Interviewer: An arginine on one of the target's helices stands out among the small side chains around it. The target is an Xcc1710-like domain-containing protein from Gammaproteobacteria, and the binder is a 94-residue minibinder.

Target: MKFTLDTVSSVNVIRAYAPGRINVNDRLLHTSFVISAATLIENWTPRRAEDISLESLEVALALEPEILVIGTGAQLQFLDARLSAAIQGRGIGLEVLDTAAACRTYTVLISENRKVAAALLMI

Starting binder: SREERKEEYMEMLREIAERSEDGFIDLQDFLKVLKEIVRENFIEDPDEEESEEERERRIRAFQFDMLDAYYEFDPDNPEEFIRRLREVYDKYIQ

The predicted pose of the binder on its target:
Amino acid sequence: MKFTLDTVSSVNVIRAYAPGRINVNDRLLHTSFVISAATLIENWTPRRAEDISLESLEVALALEPEILVIGTGAQLQFLDARLSAAIQGRGIGLEVLDTAAACRTYTVLISENRKVAAALLMI
Amino acid sequence: SREERKEEYMEMLREIAERSEDGFIDLQDFLKVLKEIVRENFIEDPDEEESEEERERRIRAFQFDMLDAYYEFDPDNPEEFIRRLREVYDKYIQ
């Protein structure tokens, strides 16, 4: 009998995107979340781009990504320049995109075996 | 030939779509073909008149259009999926 507990097969991938809902692996998510290959944090508190701060991003930054992708919701919103500078000052590549584009970017980067985290607003 | 490569990719993508489960194409299989297309057609066969920056933008646009087709896959209409993938391929790869 093969033991079927296969934690290696649990790489977090985005399988579908629609406004207000994102399918991660076999799960359908309706609220903002942080994702990396190994970690899914479902109760990310920001609801809008203006809610995003270094404090709210600490859960993503703690994953020590090489690249942080921020999905700002249905439309691209710009981060406060001081916030962007603080992230980039840590040596982290920063991509700020609408959430649909962020999902595509995360998926490409995961496929390239890059150390990426995405913080995605569900709007 | 380039046309033979295109048809090989489309056949691989058709086989992946035929194996879809629960309305989803296996994303890892799809991404594996996508990576091979990019490697063979943008990296190993670059457009000599493109700067590196222009090529990177074109690769990313291609990847995004292919992923749009993936995310919009309708298991009841797999021929539309292949048609869209051919259209995306032809838009970026000559």
């Amino acid at each position: 009998m093969k033991f079927t507990l296969d934690t290696v097969s649990s790489v977090n991938v985005i399988r579908a995107y629609a406004p207000g809902r994102i399918n991660v692996n076999d799960r359908l998510l309706h609220t903002s979340f942080v994702i990396s290959a190994a970690t899914l944090i479902e109760n990310w508190t920001p609801r809008r781009a203006e809610d995003i701060s270094l404090e709210s991003l600490e859960v993503a930054l703690a994953l020590e990504p090489e690249i942080l992708v921020i999905g700002t919701g249905a439309q691209l919103q710009f981060l406060d320049a001081r916030l962007s500078a603080a992230i980039q000052g840590r040596g982290i590549g920063l991509e700020v995109l609408d959430t649909a584009a962020a999902c595509r970017t995360y998926t490409v980067l995961i496929s390239e075996n890059r150390k990426v985290a995405a913080a995605l607003l569900m709007i | 030939s380039r046309e033979e490569r295109k048809e090989e990719y489309m056949e691989m993508l058709r086989e992946i779509a035929e194996r879809s489960e629960d309305g989803f194409i296996d994303l890892q299989d799809f991404l594996k073909v996508l990576k091979e297309i990019v490697r063979e057609n943008f990296i190993e066969d670059p457009d000599e008149e493109e700067s590196e920056e222009e090529r990177e933008r074109r690769i990313r646009a291609f990847q995004f259009d292919m992923l749009d087709a993936y995310y919009e896959f309708d298991p009841d209409n797999p021929e539309e999926f292949i048609r869209r993938l051919r259209e995306v391929y032809d838009k970026y790869i000559q």

How does the binder meet that arginine?

Designer: It is the target's Arg104, and Phe64, Leu67, Asp68 and Tyr71 of the binder's third helix gather around it. The second helix reaches the target's Val13, Thr107 and Ser111. Every structure and every verdict on binding here is computed, not measured. Each round is compared with the template, the best design so far.

Interviewer: What does Phe64Val do?

Designer: It scores below the template. The binder's Phe64 rests against the target's Arg104 and Thr105, and with valine the complex cannot be modelled reliably. Valine may be too short to cover that surface, and its branching suits a helix poorly.

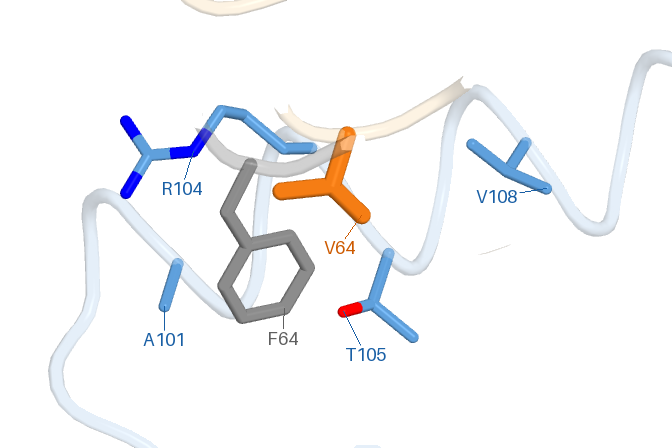
Phe64Val near the target's Arg104, Thr105 and Val108, with the old side chain gray, the new one orange and target residues blue. Only one of the repeated predictions is pictured each time, with dashes for its possible hydrogen bonds; the description keeps to bonds found in a majority of the models.

Interviewer: What about Phe64Met, Leu67Met and Tyr71Ile together?

Designer: The predicted effect is strongly negative. All three original side chains touch the target's Arg104, while Tyr71 also lies against its Arg15 and Ala16 and hydrogen-bonds to its Thr107. The variant has no dependable placement. Losing both aromatic rings may be costly, but the mutations cannot be judged separately.

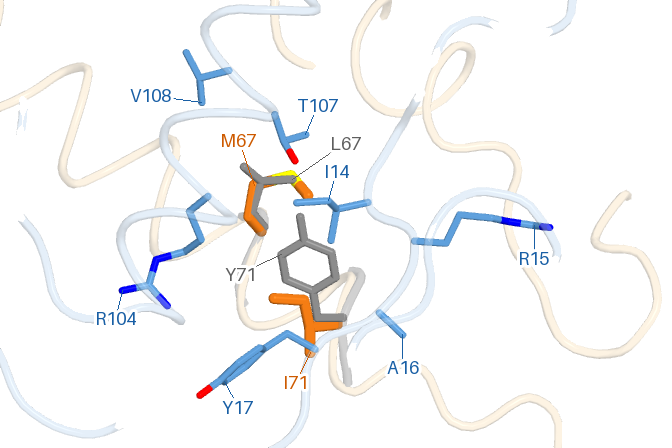
Tyr71Ile and Leu67Met laid onto the earlier pose, near the target's Arg15, Arg104 and Thr107.

Interviewer: And Leu31Val with Lys35Arg, in the second helix?

Designer: That pair is predicted to be damaging. Arginine preserves the hydrogen bond from the binder's Lys35 to the backbone of the target's Ser111. Leu31 touches both Thr107 and Ser111 of the target, whereas valine keeps only Ser111. Shorter reach is a possible cause, though neither mutation appears alone.

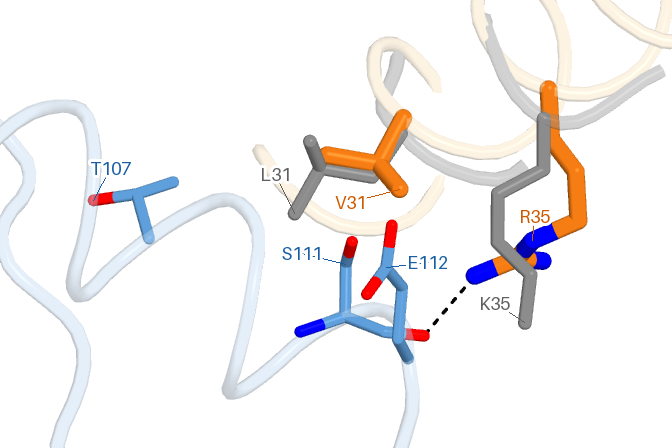
Leu31Val and Lys35Arg beside the target's Thr107, Ser111 and Glu112.

Interviewer: How do Phe24Met and Leu31Ile fare?

Designer: They are predicted to be tolerated, scoring about level with the template, which stays as it is. In a binder loop, Phe24 covers the target's Arg15 and Ala16, and methionine retains Arg15. Ile31 only grazes the target's Thr107 and Ser111. Both positions remain hydrophobic, which may be enough.

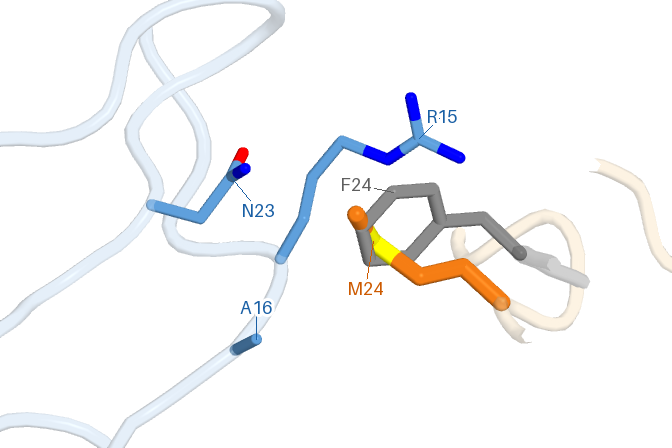
Phe24Met near the target's Arg15, Ala16 and Asn23.

Interviewer: Suppose Leu31Ile comes with Gln28Glu and Lys35Leu.

Designer: That scores below the template. The binder's Gln28 only brushes the target's Val13, and where the variant sits is uncertain. Since Ile31 is tolerated in the previous pairing, suspicion falls on the new negative charge or on Leu35, whose side chain cannot hydrogen-bond to the target's Ser111.

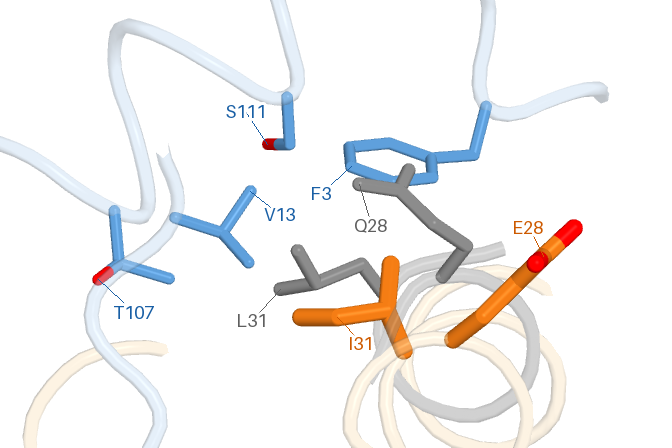
Gln28Glu and Leu31Ile with the target's Phe3, Val13, Thr107 and Ser111.

Interviewer: What happens with Phe64Glu and Tyr71Ile?

Designer: The predicted effect is negative, and no trustworthy arrangement emerges. Glutamate might seem a natural partner for the target's Arg104, but arginine also has a hydrocarbon stem and a flat face that nonpolar groups can cover. Removing both rings may sacrifice that cover.

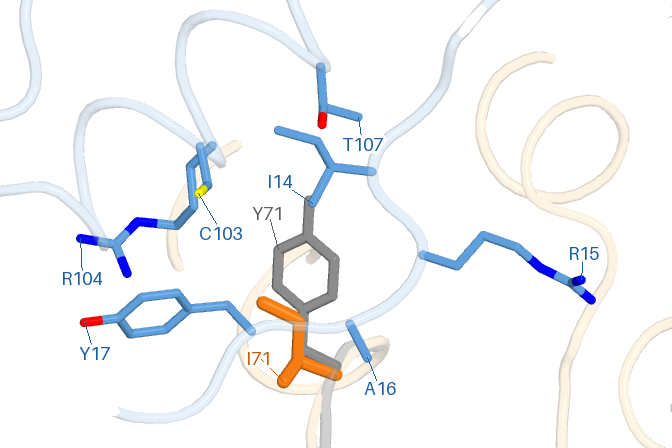
Tyr71Ile laid onto the earlier pose, near the target's Arg15, Ala16, Arg104 and Thr107.

Interviewer: And Asp68Lys with Tyr71Phe?

Designer: This pair scores above the template and replaces it. The binder gives up Asp68's salt bridge to the target's Arg104, which lysine merely skims, and Tyr71's hydrogen bond to the target's Thr107. Yet Phe71 touches the target all along Ile14 to Tyr17, as well as at Cys103, Arg104 and Thr107. The binder's Phe24 also gains the target's Asn23 and its Tyr70 gains Arg15, while its Leu31 leaves Thr107. The ring may settle better without a hydroxyl, although the credit belongs to the pair.

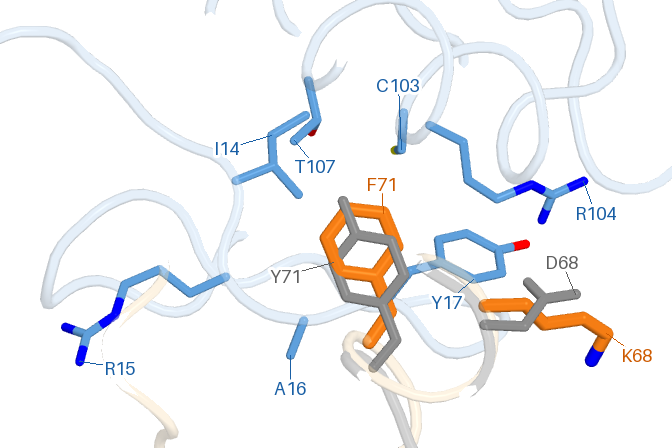
Tyr71Phe and Asp68Lys with the target's Ile14 to Tyr17, Cys103, Arg104 and Thr107.

Interviewer: What does Arg60Gly do to that design?

Designer: It is predicted to be very damaging. Arg60, in the binder's third helix, lies against the target's Val108 and forms a salt bridge with its Glu112. Glycine can do neither and may loosen the helix too. The binder's position becomes uncertain.

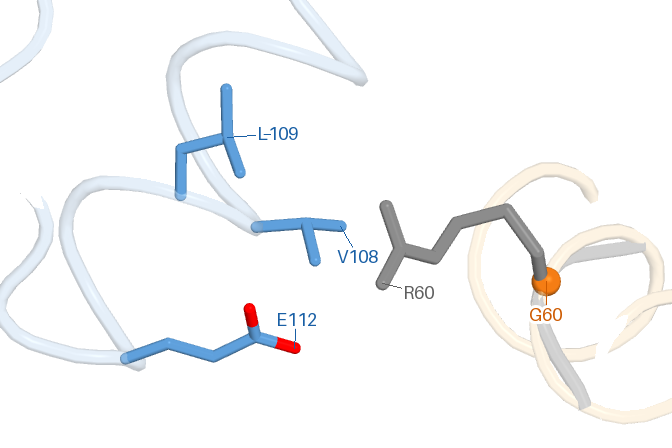
Arg60Gly laid onto the earlier pose, beside the target's Val108, Leu109 and Glu112.

Interviewer: How about Phe64Leu?

Designer: The predicted effect is positive, so Leu64 joins the template. Phenylalanine here touches the target's Arg104, Thr105 and Val108, and leucine keeps only Arg104. Meanwhile the binder's Leu67 gains Val108 and Lys68 settles against Arg104, though Phe71 loses the target's Tyr17 and Thr107, and Tyr70 eases off its Arg15. Leucine may let the helix seat better while offering the reach that valine lacks.

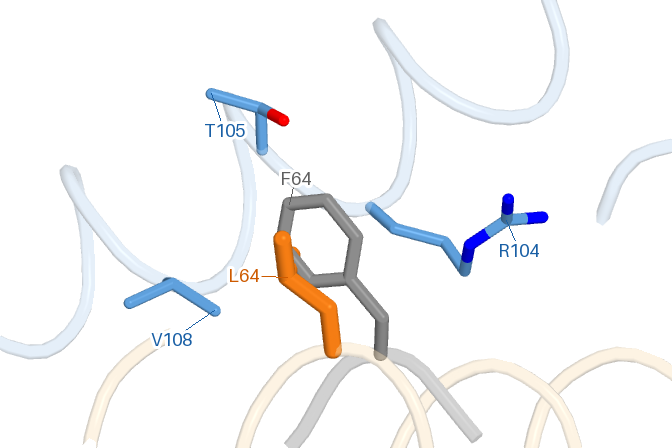
Phe64Leu beside the target's Arg104, Thr105 and Val108.

Interviewer: What comes of Arg60Tyr, Leu67Ser and Tyr70His?

Designer: They score far below the template. Tyr60 makes no lasting contact, so the salt bridge to the target's Glu112 goes. Ser67 hardly reaches the target's Arg104, where leucine covers Arg104, Thr107 and Val108. His70, like tyrosine, just grazes the target's Arg15. The binder shifts, and its Lys35 lets go of the target's Ser111. The losses at 60 and 67 are the likeliest causes.

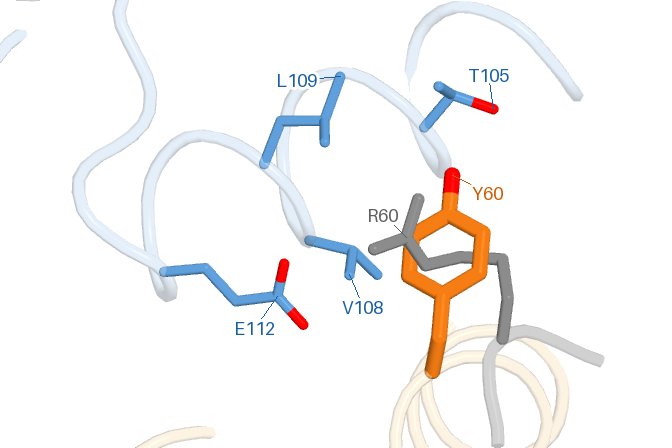
Arg60Tyr near the target's Thr105, Val108, Leu109 and Glu112.

Interviewer: And Leu31His, Gln63Tyr and Phe71Tyr?

Designer: The predicted effect is strongly negative. His31 still touches the target's Ser111, and Tyr63 its Val108. Tyr71 even adds hydrogen bonds to the target's Thr107 and the backbone of Ile14 and Cys103. However, the binder's Lys35 loses Ser111, its Leu67 loses Val108, and its Arg60 nears the target's like-charged Arg114. The new bonds evidently do not compensate, but no single mutation can be blamed.

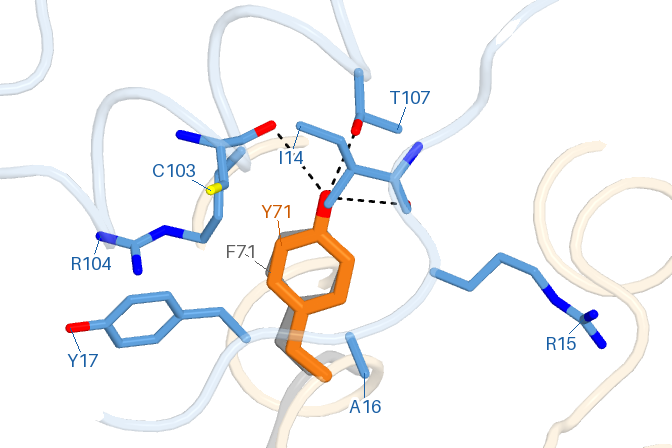
Phe71Tyr among the target's Ile14, Arg15, Cys103, Arg104 and Thr107.

Interviewer: What about Leu27Val, Leu67Arg and Lys68Arg?

Designer: That combination is predicted to be highly damaging, with no credible docked structure. Leu27, in the binder's second helix, normally meets the target's Val13 and Thr107. Leu67 and Lys68 both lie against the target's Arg104, so arginines there would crowd positive charge around it. Repulsion is plausible, particularly with position 67 no longer hydrophobic.

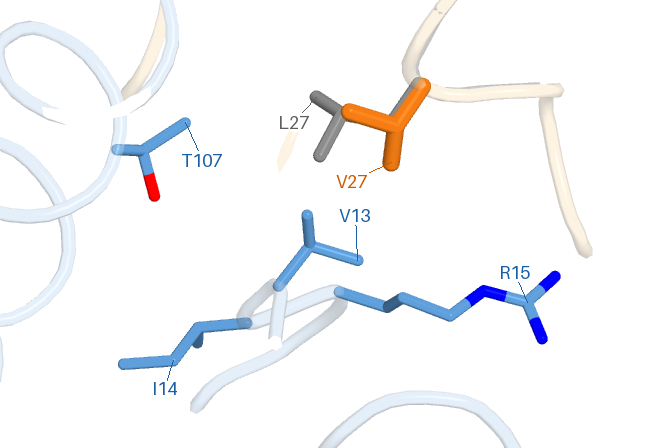
Leu27Val laid onto the earlier pose, near the target's Val13, Ile14, Arg15 and Thr107.

Interviewer: How do Lys35Ile and Leu67His compare?

Designer: They fall far below the template. Ile35 trades the hydrogen bond to the target's Ser111 for contact with its Phe3 and Leu5, and the binder's Gln28 and Leu31 also find partners near that end of the target chain. His67 keeps leucine's neighbours but is more polar, and the binder's Arg60 approaches the target's Arg114. Either the polarity or the rearrangement could be responsible.

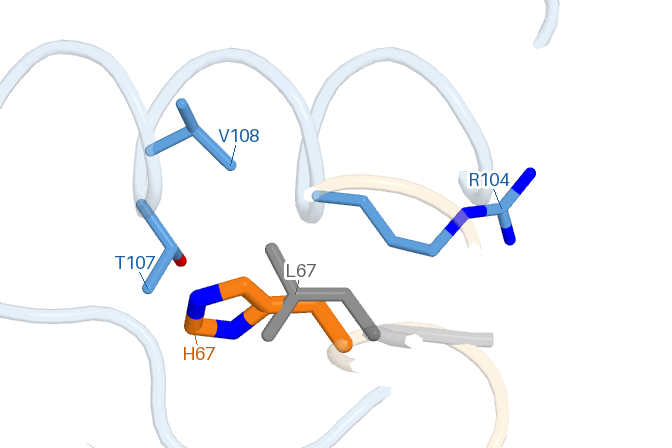
Leu67His beside the target's Arg104, Thr107 and Val108.

Interviewer: And Arg19His, in the binder's first helix?

Designer: The predicted effect is neutral, and the template keeps arginine. Neither side chain has a persistent contact with the target, which fits the lack of change.

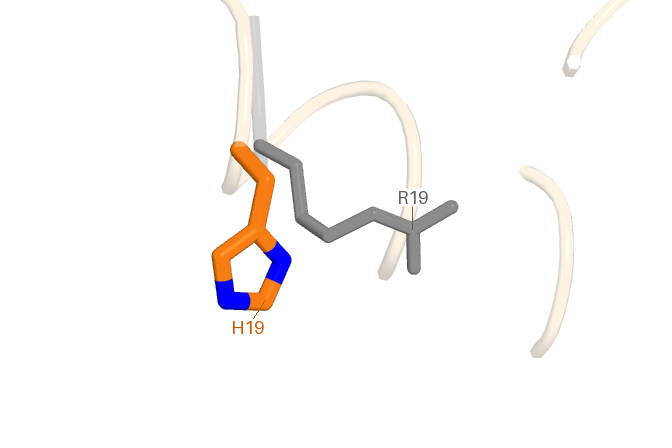
Arg19His, with no target residue close enough to be drawn.

Interviewer: What if Arg19His comes with Gln63Lys and Phe71Leu?

Designer: Then the predicted effect is strongly negative. His19 stays out of contact and is tolerated alone, which points to the other two. Lys63 adds a salt bridge to the target's Glu112, and Leu71 keeps the ring's neighbours while making a backbone hydrogen bond with the target's Tyr17. But the binder's Leu67 loses the target's Arg104, and its Lys35 loses Ser111. Its Arg60 and Lys68 also sit near the target's Arg114 and Arg104, respectively. Those costs may outweigh the gains.

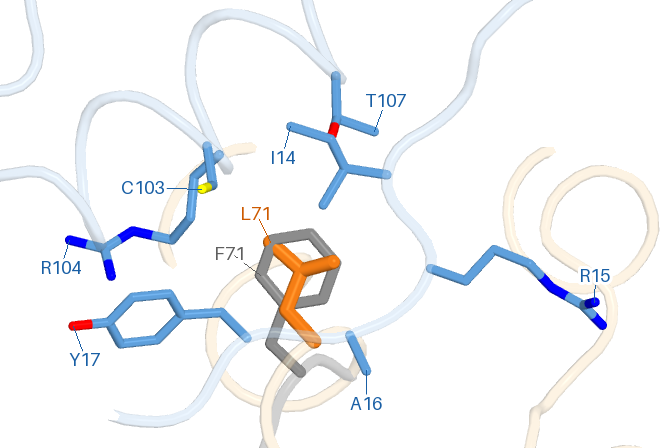
Phe71Leu among the target's Ile14 to Tyr17, Cys103 and Arg104.

Interviewer: What do Leu27Val, Leu31Met and Tyr70Val give?

Designer: They are predicted to be highly advantageous and become the new template. Val27 keeps the target's Val13 but drops Thr107. The longer, flexible Met31 adds the target's Val108 to Ser111, while the binder's Leu67 gives Val108 up. Val70 still only brushes the target's Arg15. Backbone hydrogen bonds appear from the binder's Leu64 to the target's Arg104, and between its Phe71 and the target's Tyr17. Less bulk at 27 and 70 may allow a closer fit, though no mutation is isolated. Val27's presence here also suggests the arginines are the trouble in its earlier combination.

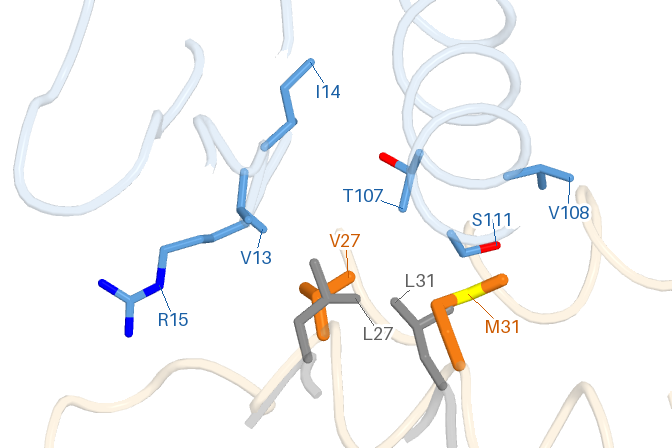
Leu27Val and Leu31Met near the target's Val13, Thr107, Val108 and Ser111.

Interviewer: What does Asp22Asn change?

Designer: It scores about level with the template and is not carried forward. Asp22, in a binder loop, forms a salt bridge with the target's Arg15 but sits near its negative Asp26. Asparagine gives up both, so attraction and repulsion may roughly cancel. The binder's Val27 also picks up Arg15.

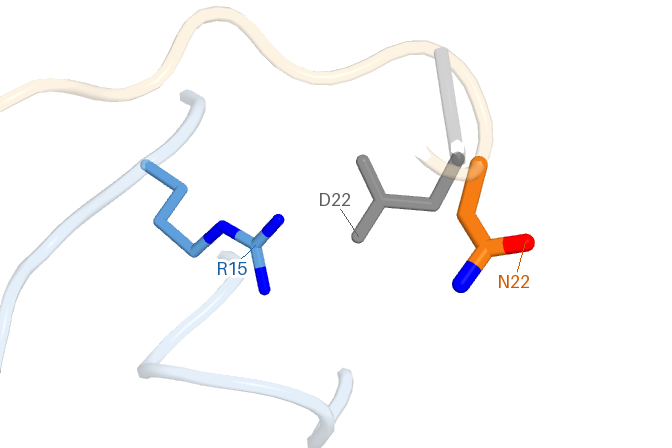
Asp22Asn beside the target's Arg15.

Interviewer: And Asp22Leu, Phe24Gln and Phe71Arg?

Designer: These score far below the template, and the complex cannot be placed with confidence. Leucine cannot form Asp22's salt bridge, and glutamine removes the ring covering the target's Arg15, Ala16 and Asn23. Arg71 would bring positive charge between the target's Arg15 and Arg104, probably a poor match, though all three mutations may contribute.

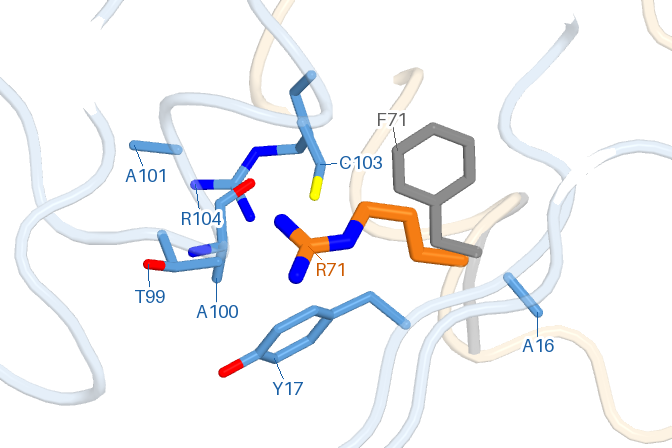
Phe71Arg laid onto the earlier pose, near the target's Ala16, Tyr17, Cys103 and Arg104.

Interviewer: Which design comes out best overall?

Designer: The one carrying Leu27Val, Leu31Met, Phe64Leu, Asp68Lys, Tyr70Val and Tyr71Phe. It scores far above the start, and its interface is predicted with confidence.

Final binder: SREERKEEYMEMLREIAERSEDGFIDVQDFMKVLKEIVRENFIEDPDEEESEEERERRIRAFQLDMLKAVFEFDPDNPEEFIRRLREVYDKYIQ

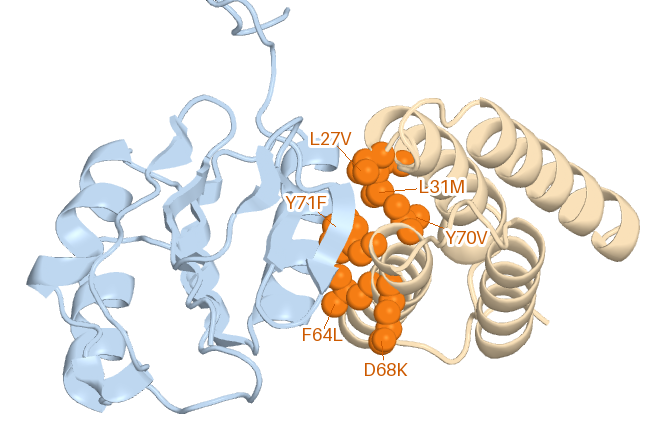
The whole final complex, with the target pale blue, the binder pale orange and side chains that differ from the start as orange spheres.

Interviewer: So what does this target want from a binder?

Designer: The predictions favor nonpolar cover around the target's Arg104: leucine at binder positions 64 and 67, and phenylalanine at 71, bridging to the target's Ile14 to Tyr17. A salt bridge from position 68 appears dispensable. They also favor arginine at binder position 60, which lies against the target's Val108 and pairs with an acidic residue, Glu112 earlier and Glu95 in the final model. Around that core, the best design sets hydrophobic side chains against the target: Phe24 over Arg15, Val27 at Val13, and Met31 across Val108 and Ser111.

The predictions argue against glycine at 60 and valine at 64. With less certainty, since these come in combinations, they disfavor polar or charged residues at 67, replacing Phe71, and hydrophobic substitutes for Lys35. Extra hydrogen bonds or salt bridges do not guarantee stronger predicted binding when the surrounding fit suffers.